Engineer: What is the target?

Analyst: A Paenibacillus protein containing a succinylglutamate desuccinylase/aspartoacylase catalytic domain. The site is mostly loops, with some helix.

Engineer: The target sequence is: MSVRQHTLAPNTAFATPYYVINSHRSGPVFMIVSGIHGNEPASIAAAQALAGKFQRSELTLGRGKLIIVPLVNQRAYRRKSRGVPDLNRTFPHTAKYRAGHPLSDALFALAKRHRPVWYLDLHEANGLSQHNPRRVGQTLMVSRGTRAASAARRIISIMNRSVSVPSYRFNIKHRERAGTSRMAVQQLLGAKAVTVETCWSLDFALRVKYQQRIVRHFLKAAGMMN

The starting minibinder, 90 residues long, is: KKKKSLKEIMEEIKEEMEKFSFFNKEDMKELDKIIEKVEKSGDVYEIMEEYWDFLENLIDEAENEEQQEAKEKMKKKFTKFVVEYYLEEE

The predicted pose of the binder on its target:
Amino acid sequence: MSVRQHTLAPNTAFATPYYVINSHRSGPVFMIVSGIHGNEPASIAAAQALAGKFQRSELTLGRGKLIIVPLVNQRAYRRKSRGVPDLNRTFPHTAKYRAGHPLSDALFALAKRHRPVWYLDLHEANGLSQHNPRRVGQTLMVSRGTRAASAARRIISIMNRSVSVPSYRFNIKHRERAGTSRMAVQQLLGAKAVTVETCWSLDFALRVKYQQRIVRHFLKAAGMMN
Amino acid sequence: KKKKSLKEIMEEIKEEMEKFSFFNKEDMKELDKIIEKVEKSGDVYEIMEEYWDFLENLIDEAENEEQQEAKEKMKKKFTKFVVEYYLEEE
Repeated sequence: MSVRQHTLAPNTAFATPYYVINSHRSGPVFMIVSGIHGNEPASIAAAQALAGKFQRSELTLGRGKLIIVPLVNQRAYRRKSRGVPDLNRTFPHTAKYRAGHPLSDALFALAKRHRPVWYLDLHEANGLSQHNPRRVGQTLMVSRGTRAASAARRIISIMNRSVSVPSYRFNIKHRERAGTSRMAVQQLLGAKAVTVETCWSLDFALRVKYQQRIVRHFLKAAGMMN
Repeated sequence: KKKKSLKEIMEEIKEEMEKFSFFNKEDMKELDKIIEKVEKSGDVYEIMEEYWDFLENLIDEAENEEQQEAKEKMKKKFTKFVVEYYLEEE
């Protein structure tokens, strides 16, 4: 297993590090992004912690290749803001469309170059979905009738066995919005794509734990970890 | 290349909006309120975020493909401005 650091959008004011974990065994490509929004810190902390664990060999990748972009929007993170433009409205809707933002263009180009089978976009949200069906906190977002949806249902079942507070339990949402990274990679590149949403109202450490556990369950489902 | 101010790009987009009948008085009033905040020494990032939300709401309200395309073009124009703003902030 090797871990190499690279730069997204290099030689620009938007540059941010990403990591390529290579098992050196045949298998799927799995891509994880976090920090498309800068005010969702538990997702960012979870992605950074996972990358660090692979770098220190505290986790090993059994098969395939894993790409982690822990903090896409550095400027939004420093400002503790969602970011302007909202980067998750700038991804392509058609093969010929270009977002015109260096980060979303570079992130999509990275995904296109590596051709991930799995794509996870890590987020947080205001409001528990168990309290209000219009909210998305504590959800996995997937498109109906996909293999991503089937995997998400199984993983939610596993996660919820250890979620004792009923309002914290995860559920599925089927929202689709043009310009998001999930929809772009799914529709244009054919990936099994999931958006992960922890809820801001939960304790920070718990949100980080949930993000890491969900990612590890998807990696296991992909046959990339035991 | 001439550098545009935040006010100048917002006024430019306002002029483009005025060419279309599907932008109502309430849309134009809301835009004017946001432009006014630039003059009151507000946080540039907060004003850009508010303007972005305004553009997204316009897109969400589009009733047909013609309206959608016009509103998306304005969003792309503002995106280009913000990217250039960030590149020149140093």

Analyst: Nothing here is measured; every structure and effect on binding comes from a model. Edited residues are always the binder's, and the partners they touch are the target's.

Engineer: The first mutant has alanine in place of Val38, aspartate in place of Glu56 and glycine in place of Lys76. Val38 has no steady partner, Glu56 forms salt bridges with Arg89 and Arg177, and Lys76 rests on Tyr97. True or false: predicted binding falls below the starting design's.

Analyst: True, far below. No reliable bound arrangement emerges, and the edits' effects cannot be separated.

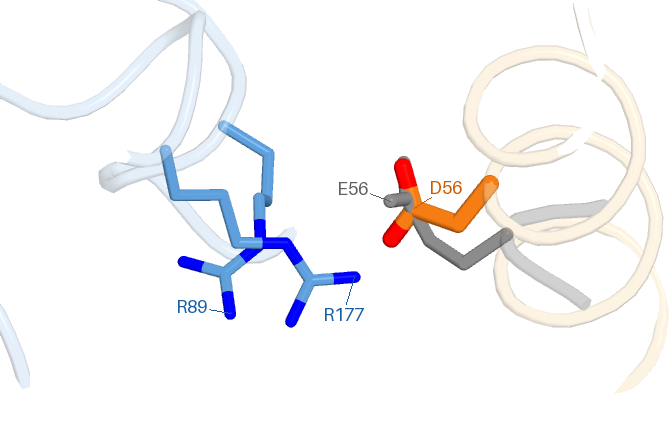
Aspartate in place of Glu56 near target Arg89 and Arg177, with the old side chain gray, the new orange and target residues blue. Each close-up shows one of several predicted models, with close polar atoms joined by dashes; the text counts only contacts that most of the models share.

Engineer: Next come alanine in place of Tyr45, arginine in place of Met48 and tyrosine in place of Val82. The originals touch Arg79, Val84 and Pro85, respectively. Does this outperform the start in predicted binding?

Analyst: No, it underperforms badly, with no dependable pose. Charge and bulk may suit the nonpolar Val84 and Pro85 poorly.

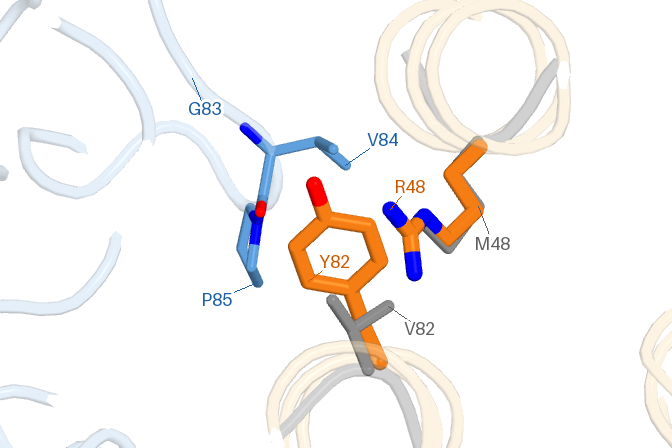
Tyrosine in place of Val82 and arginine in place of Met48, overlaid on the earlier pose by target Gly83, Val84 and Pro85.

Engineer: Take lysine in place of both Glu18 and Glu72, which lack steady partners, and glutamine in place of Tyr86, which lies against Phe14, Arg75 and Val84. Would that be expected to raise or lower binding?

Analyst: Lower it, most likely. Gln86 gains a hydrogen bond to His101 but stops packing on Val84, while binder Val83 leaves Phe14 and Lys76 leaves Tyr97. Lost packing may matter, though the added positive charge could too.

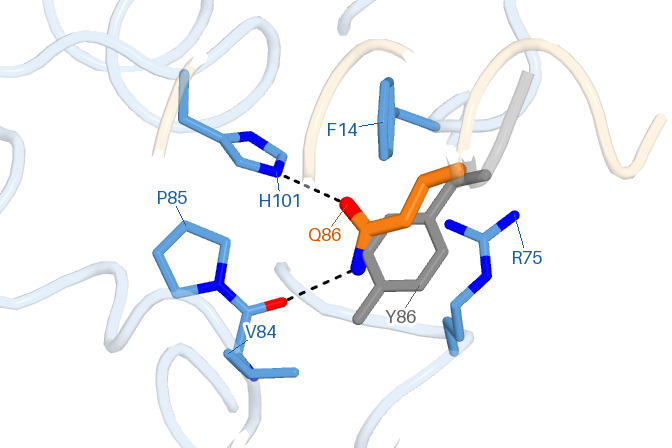
Glutamine in place of Tyr86 among target Phe14, Arg75, Val84 and His101.

Engineer: What about serine in place of Glu46, glutamine in place of Lys76 and tyrosine in place of Val82? Glu46 has no regular partner; the others touch Tyr97 and Pro85. Is that a predicted improvement?

Analyst: No, a large regression, without a credible pose. Tyr82 recurs, so crowding at Pro85 is a suspect.

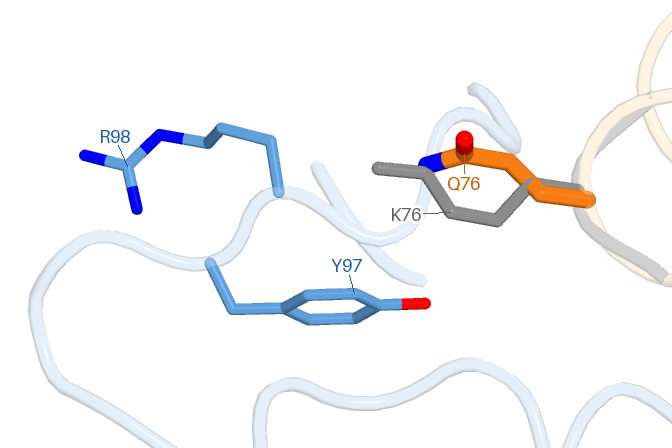
Glutamine in place of Lys76, overlaid on the earlier pose by target Tyr97 and Arg98.

Engineer: Now tyrosine in place of Trp52, and glutamate in place of both Asp60 and Tyr86. Trp52 covers Val84, Pro85, Asp86 and Arg89, Asp60 pairs with Arg177, and Tyr86 touches Phe14, Arg75 and Val84. Does the modelled hold change?

Analyst: Yes, it weakens sharply, and placement becomes uncertain. A smaller ring at 52 may cover that loop less well.

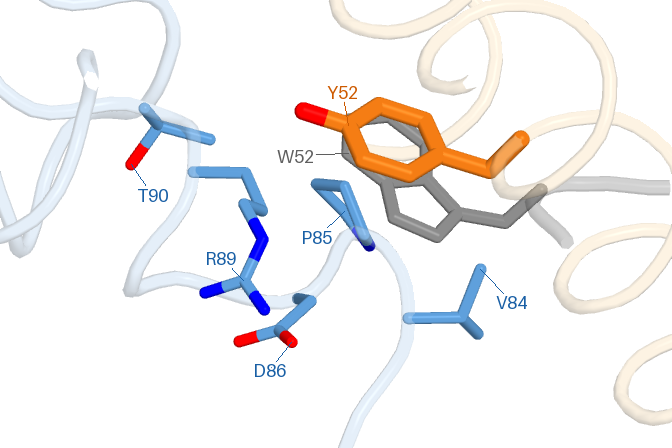
Tyrosine in place of Trp52 beside target Val84, Pro85, Asp86 and Arg89.

Engineer: Binder Lys75 hydrogen-bonds to Arg89's backbone. With arginine in place of Lys75, can the mutant out-bind the start in the predictions?

Analyst: Yes, it can, and it becomes the best design so far. The contacts don't explain why: the hydrogen bond goes, the new arginine sits near the like-charged Arg89, and Lys76 slips off Tyr97.

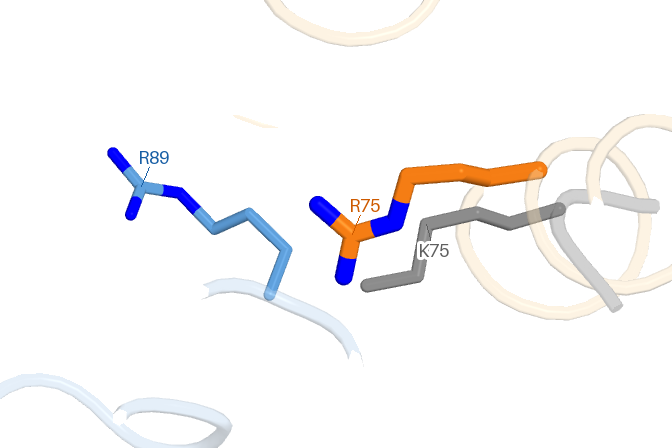
Arginine in place of Lys75 beside target Arg89.

Engineer: On that design, consider glutamate in place of both Lys73 and Leu87, and isoleucine in place of Val83. Lys73 has no steady partner, Leu87 touches Phe14, and Val83 touches Phe14, His101 and Pro102. True or false: predicted binding drops.

Analyst: False; it is about the same, so the edits are not kept. Ile83 preserves valine's contacts, as a similar side chain might. Glu87 only grazes Ala13 and Phe14, and Glu56 loses Arg177.

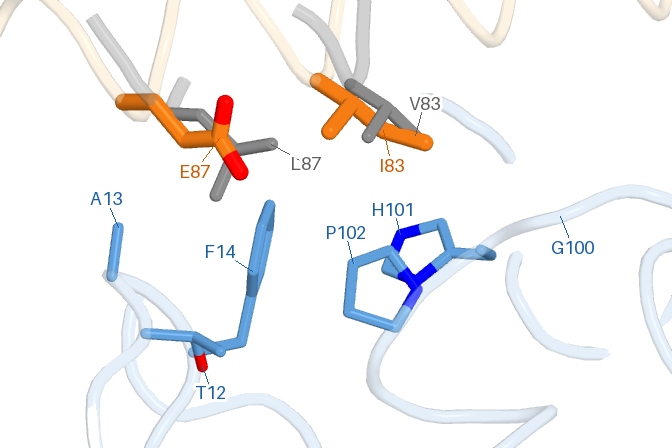
Isoleucine in place of Val83 and glutamate in place of Leu87 near target Phe14, His101 and Pro102.

Engineer: Next are phenylalanine in place of Met48, leucine in place of Phe78 and proline in place of Glu89. Met48 rests on Val84, Phe78 brushes it, and Glu89 pairs with target Arg75. Is this predicted to outperform the best design so far?

Analyst: No, it does far worse, finding no convincing pose. Proline removes the acid and may disturb the helix end, but the other edits could contribute.

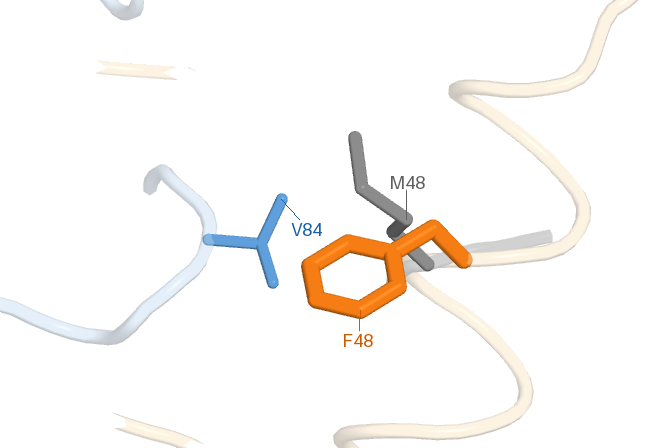
Phenylalanine in place of Met48, overlaid on the earlier pose by target Val84.

Engineer: Consider leucine in place of Met17, aspartate in place of Glu56 and alanine in place of Val82. Met17 has no steady partner, Glu56 pairs with Arg89 and Arg177, and Val82 meets Pro85. Should predicted binding rise or fall?

Analyst: Fall, and steeply; the pose is unresolved. Position 82 may need valine's particular size, though this edit isn't isolated.

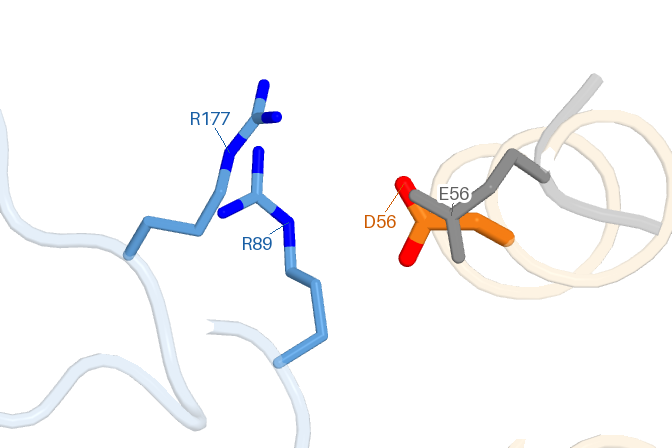
Aspartate in place of Glu56 near target Arg89 and Arg177.

Engineer: Then glutamate in place of Val82, alanine in place of Val83 and tryptophan in place of Leu87. The originals cover Pro85, Phe14, His101 and Pro102. Is predicted binding improved?

Analyst: No, it regresses greatly, with no trustworthy placement. Adding charge and reshaping these nonpolar side chains probably spoils the fit.

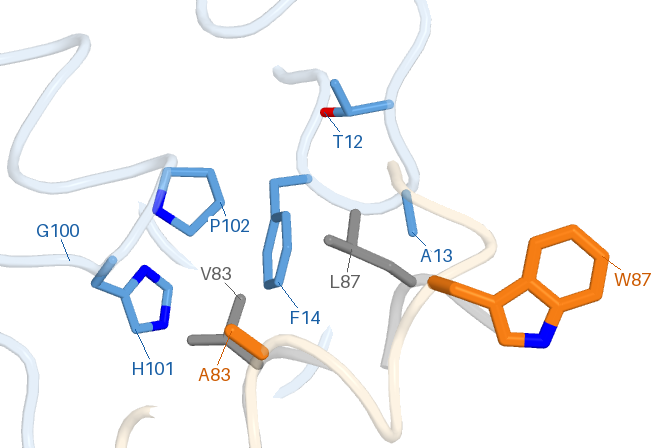
Tryptophan in place of Leu87 and alanine in place of Val83, overlaid on the earlier pose by target Phe14, His101 and Pro102.

Engineer: Suppose methionine in place of Glu49, arginine in place of Thr79 and valine in place of Glu89. Glu49 touches Ser81 and Val84, Thr79 meets Pro85, and Glu89 pairs with target Arg75. Is the computed grip any different?

Analyst: Yes, far weaker, and no pose is reliable. Losing acids while adding a bulky base plausibly suits this arginine-rich site poorly.

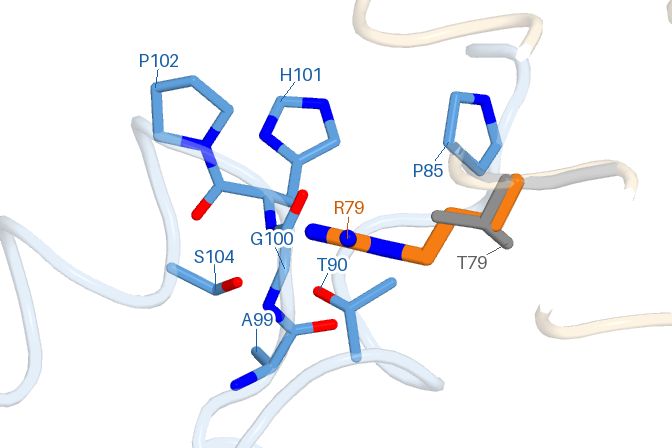
Arginine in place of Thr79, overlaid on the earlier pose by target Pro85, Ala99 and His101.

Engineer: Now glutamine in place of Asp53, glycine in place of Lys76 and glutamate in place of Tyr86. Asp53 has no steady partner, and Lys76 skims Tyr97 and Arg98. Tyr86 touches Phe14, target Arg75 and Val84's backbone. Can this out-bind the best design so far in the model?

Analyst: Yes, and all three edits carry forward. Glu86 stays against Phe14, forms a salt bridge with target Arg75 and hydrogen-bonds to His101. Gly76 just brushes Ala99, Gln53 has no steady partner, and Glu49 gains Arg79. Charge pairing may help, although Glu86 and Gly76 each appear in earlier, much weaker mutants, so context matters.

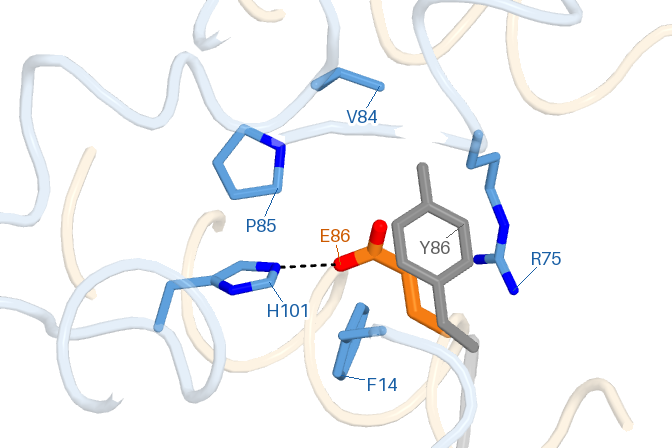
Glutamate in place of Tyr86 among target Phe14, Arg75 and His101.

Engineer: Next, glutamine in place of Asp43, threonine in place of Glu46 and aspartate in place of Leu87. Asp43 pairs with Arg79, Glu46 grazes it, and Leu87 touches Phe14. True or false: this is expected to bind less well.

Analyst: True, much less well. None of the new residues keeps a steady contact, and Glu49 loses Arg79, though Glu86 picks it up. Since the mutant with Glu87 holds level, removing the acids near Arg79 may matter more than losing leucine.

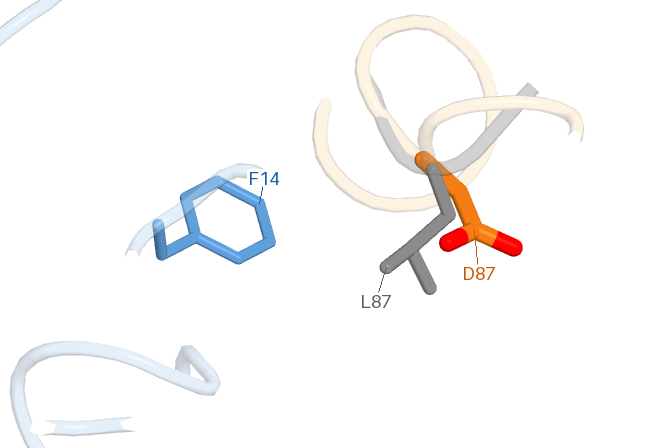
Aspartate in place of Leu87 near target Phe14.

Engineer: What of aspartate in place of Glu56, tryptophan in place of Gly76 and alanine in place of Glu90? Glu56 pairs with Arg89 and Arg177, Gly76 brushes Ala99, and Glu90 has no steady partner. Does it outperform the best design so far in predicted binding?

Analyst: Yes, it does, and takes over. Trp76 spreads across Tyr97, Arg98 and Ala99, Asp56 keeps the salt bridges, and Ala90 skims Ala13. The broad ring is a plausible source of the gain, though not isolated. Asp56 is evidently tolerable here, despite its earlier appearances.

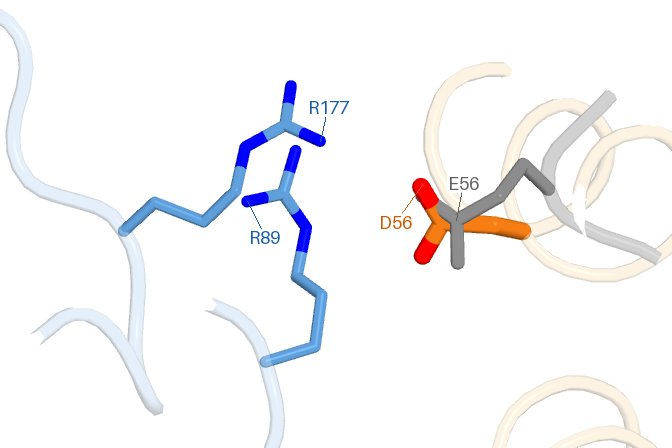
Aspartate in place of Glu56 near target Arg89 and Arg177.

Engineer: Take aspartate in place of Gln53, tryptophan in place of Glu69 and isoleucine in place of Leu87. Gln53 grazes Arg82, Glu69 pairs with Lys96 and rests on Tyr97, and Leu87 touches Phe14. Would predicted binding go up or down?

Analyst: Down, most likely. Ile87 keeps Phe14, but Asp53 and Trp69 have no steady partners. Binder Lys73 leaves Tyr97 and Trp76 leaves Ala99, suggesting a looser hold on that loop.

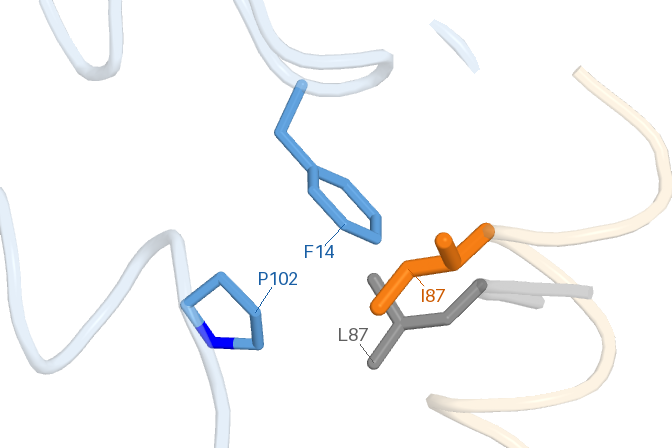
Isoleucine in place of Leu87 near target Phe14 and Pro102.

Engineer: And asparagine in place of Gln53, arginine in place of Glu69 and serine in place of Lys73? Gln53 grazes Arg82, Glu69 meets Lys96 and Tyr97, and Lys73 now rests on Tyr97. Is that a predicted improvement?

Analyst: No, a regression. None of the replacements makes steady contact, and Trp76 loses Tyr97. Both mutants at 69 give up the Lys96 salt bridge, which suggests the acid helps, though both also change Gln53.

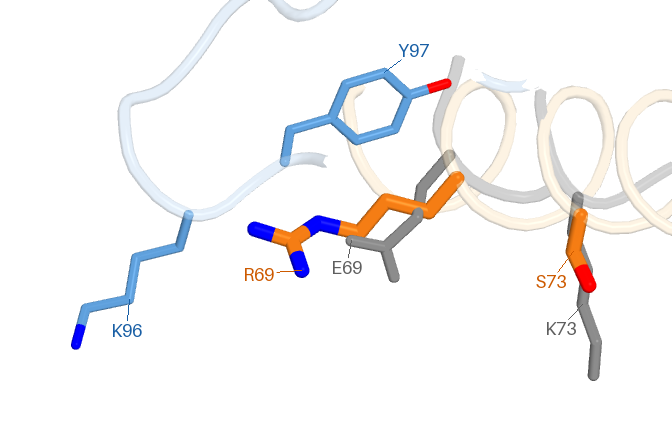
Arginine in place of Glu69 and serine in place of Lys73 near target Lys96 and Tyr97.

Engineer: Which design is best overall?

Analyst: The one carrying Gln53, Asp56, Arg75, Trp76, Glu86 and Ala90. It is predicted to bind far better than the start, with a confidently modelled interface.

Its sequence is: KKKKSLKEIMEEIKEEMEKFSFFNKEDMKELDKIIEKVEKSGDVYEIMEEYWQFLDNLIDEAENEEQQEAKEKMRWKFTKFVVEYELEEA

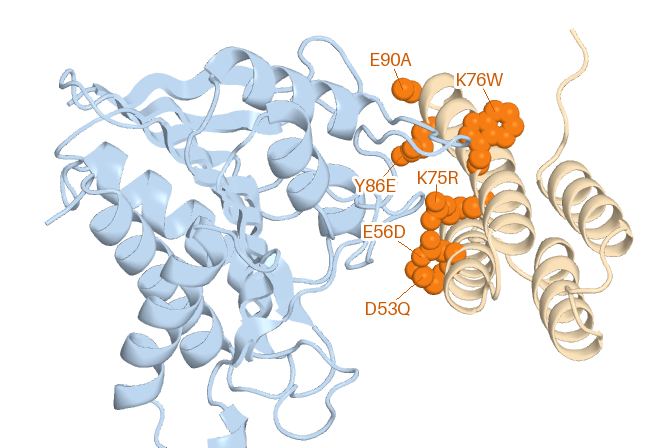
The final complex, with the target pale blue, the binder pale orange and side chains that differ from the start as orange spheres.

Engineer: What does this target want from a binder?

Analyst: The predictions favor a nonpolar center ringed by acids. Binder Met48, Trp52, Thr79, Val82 and Val83 cover the loop around target Val84 and Pro85. Binder Trp76 and Lys73 lie against Tyr97, and Leu87 against Phe14.

Among the acids, binder Asp43 pairs with target Arg79, Asp56 with Arg89 and Arg177, Asp60 with Arg177, Glu69 with Lys96, and Glu86 and Glu89 with target Arg75. Binder Glu49 hydrogen-bonds to Ser81. Arginine is favored at binder position 75, for unclear reasons.

The predictions argue against removing those acids, shrinking Trp52, putting arginine at 48 or 79, or replacing Val82, though each warning rests on edits made in combination.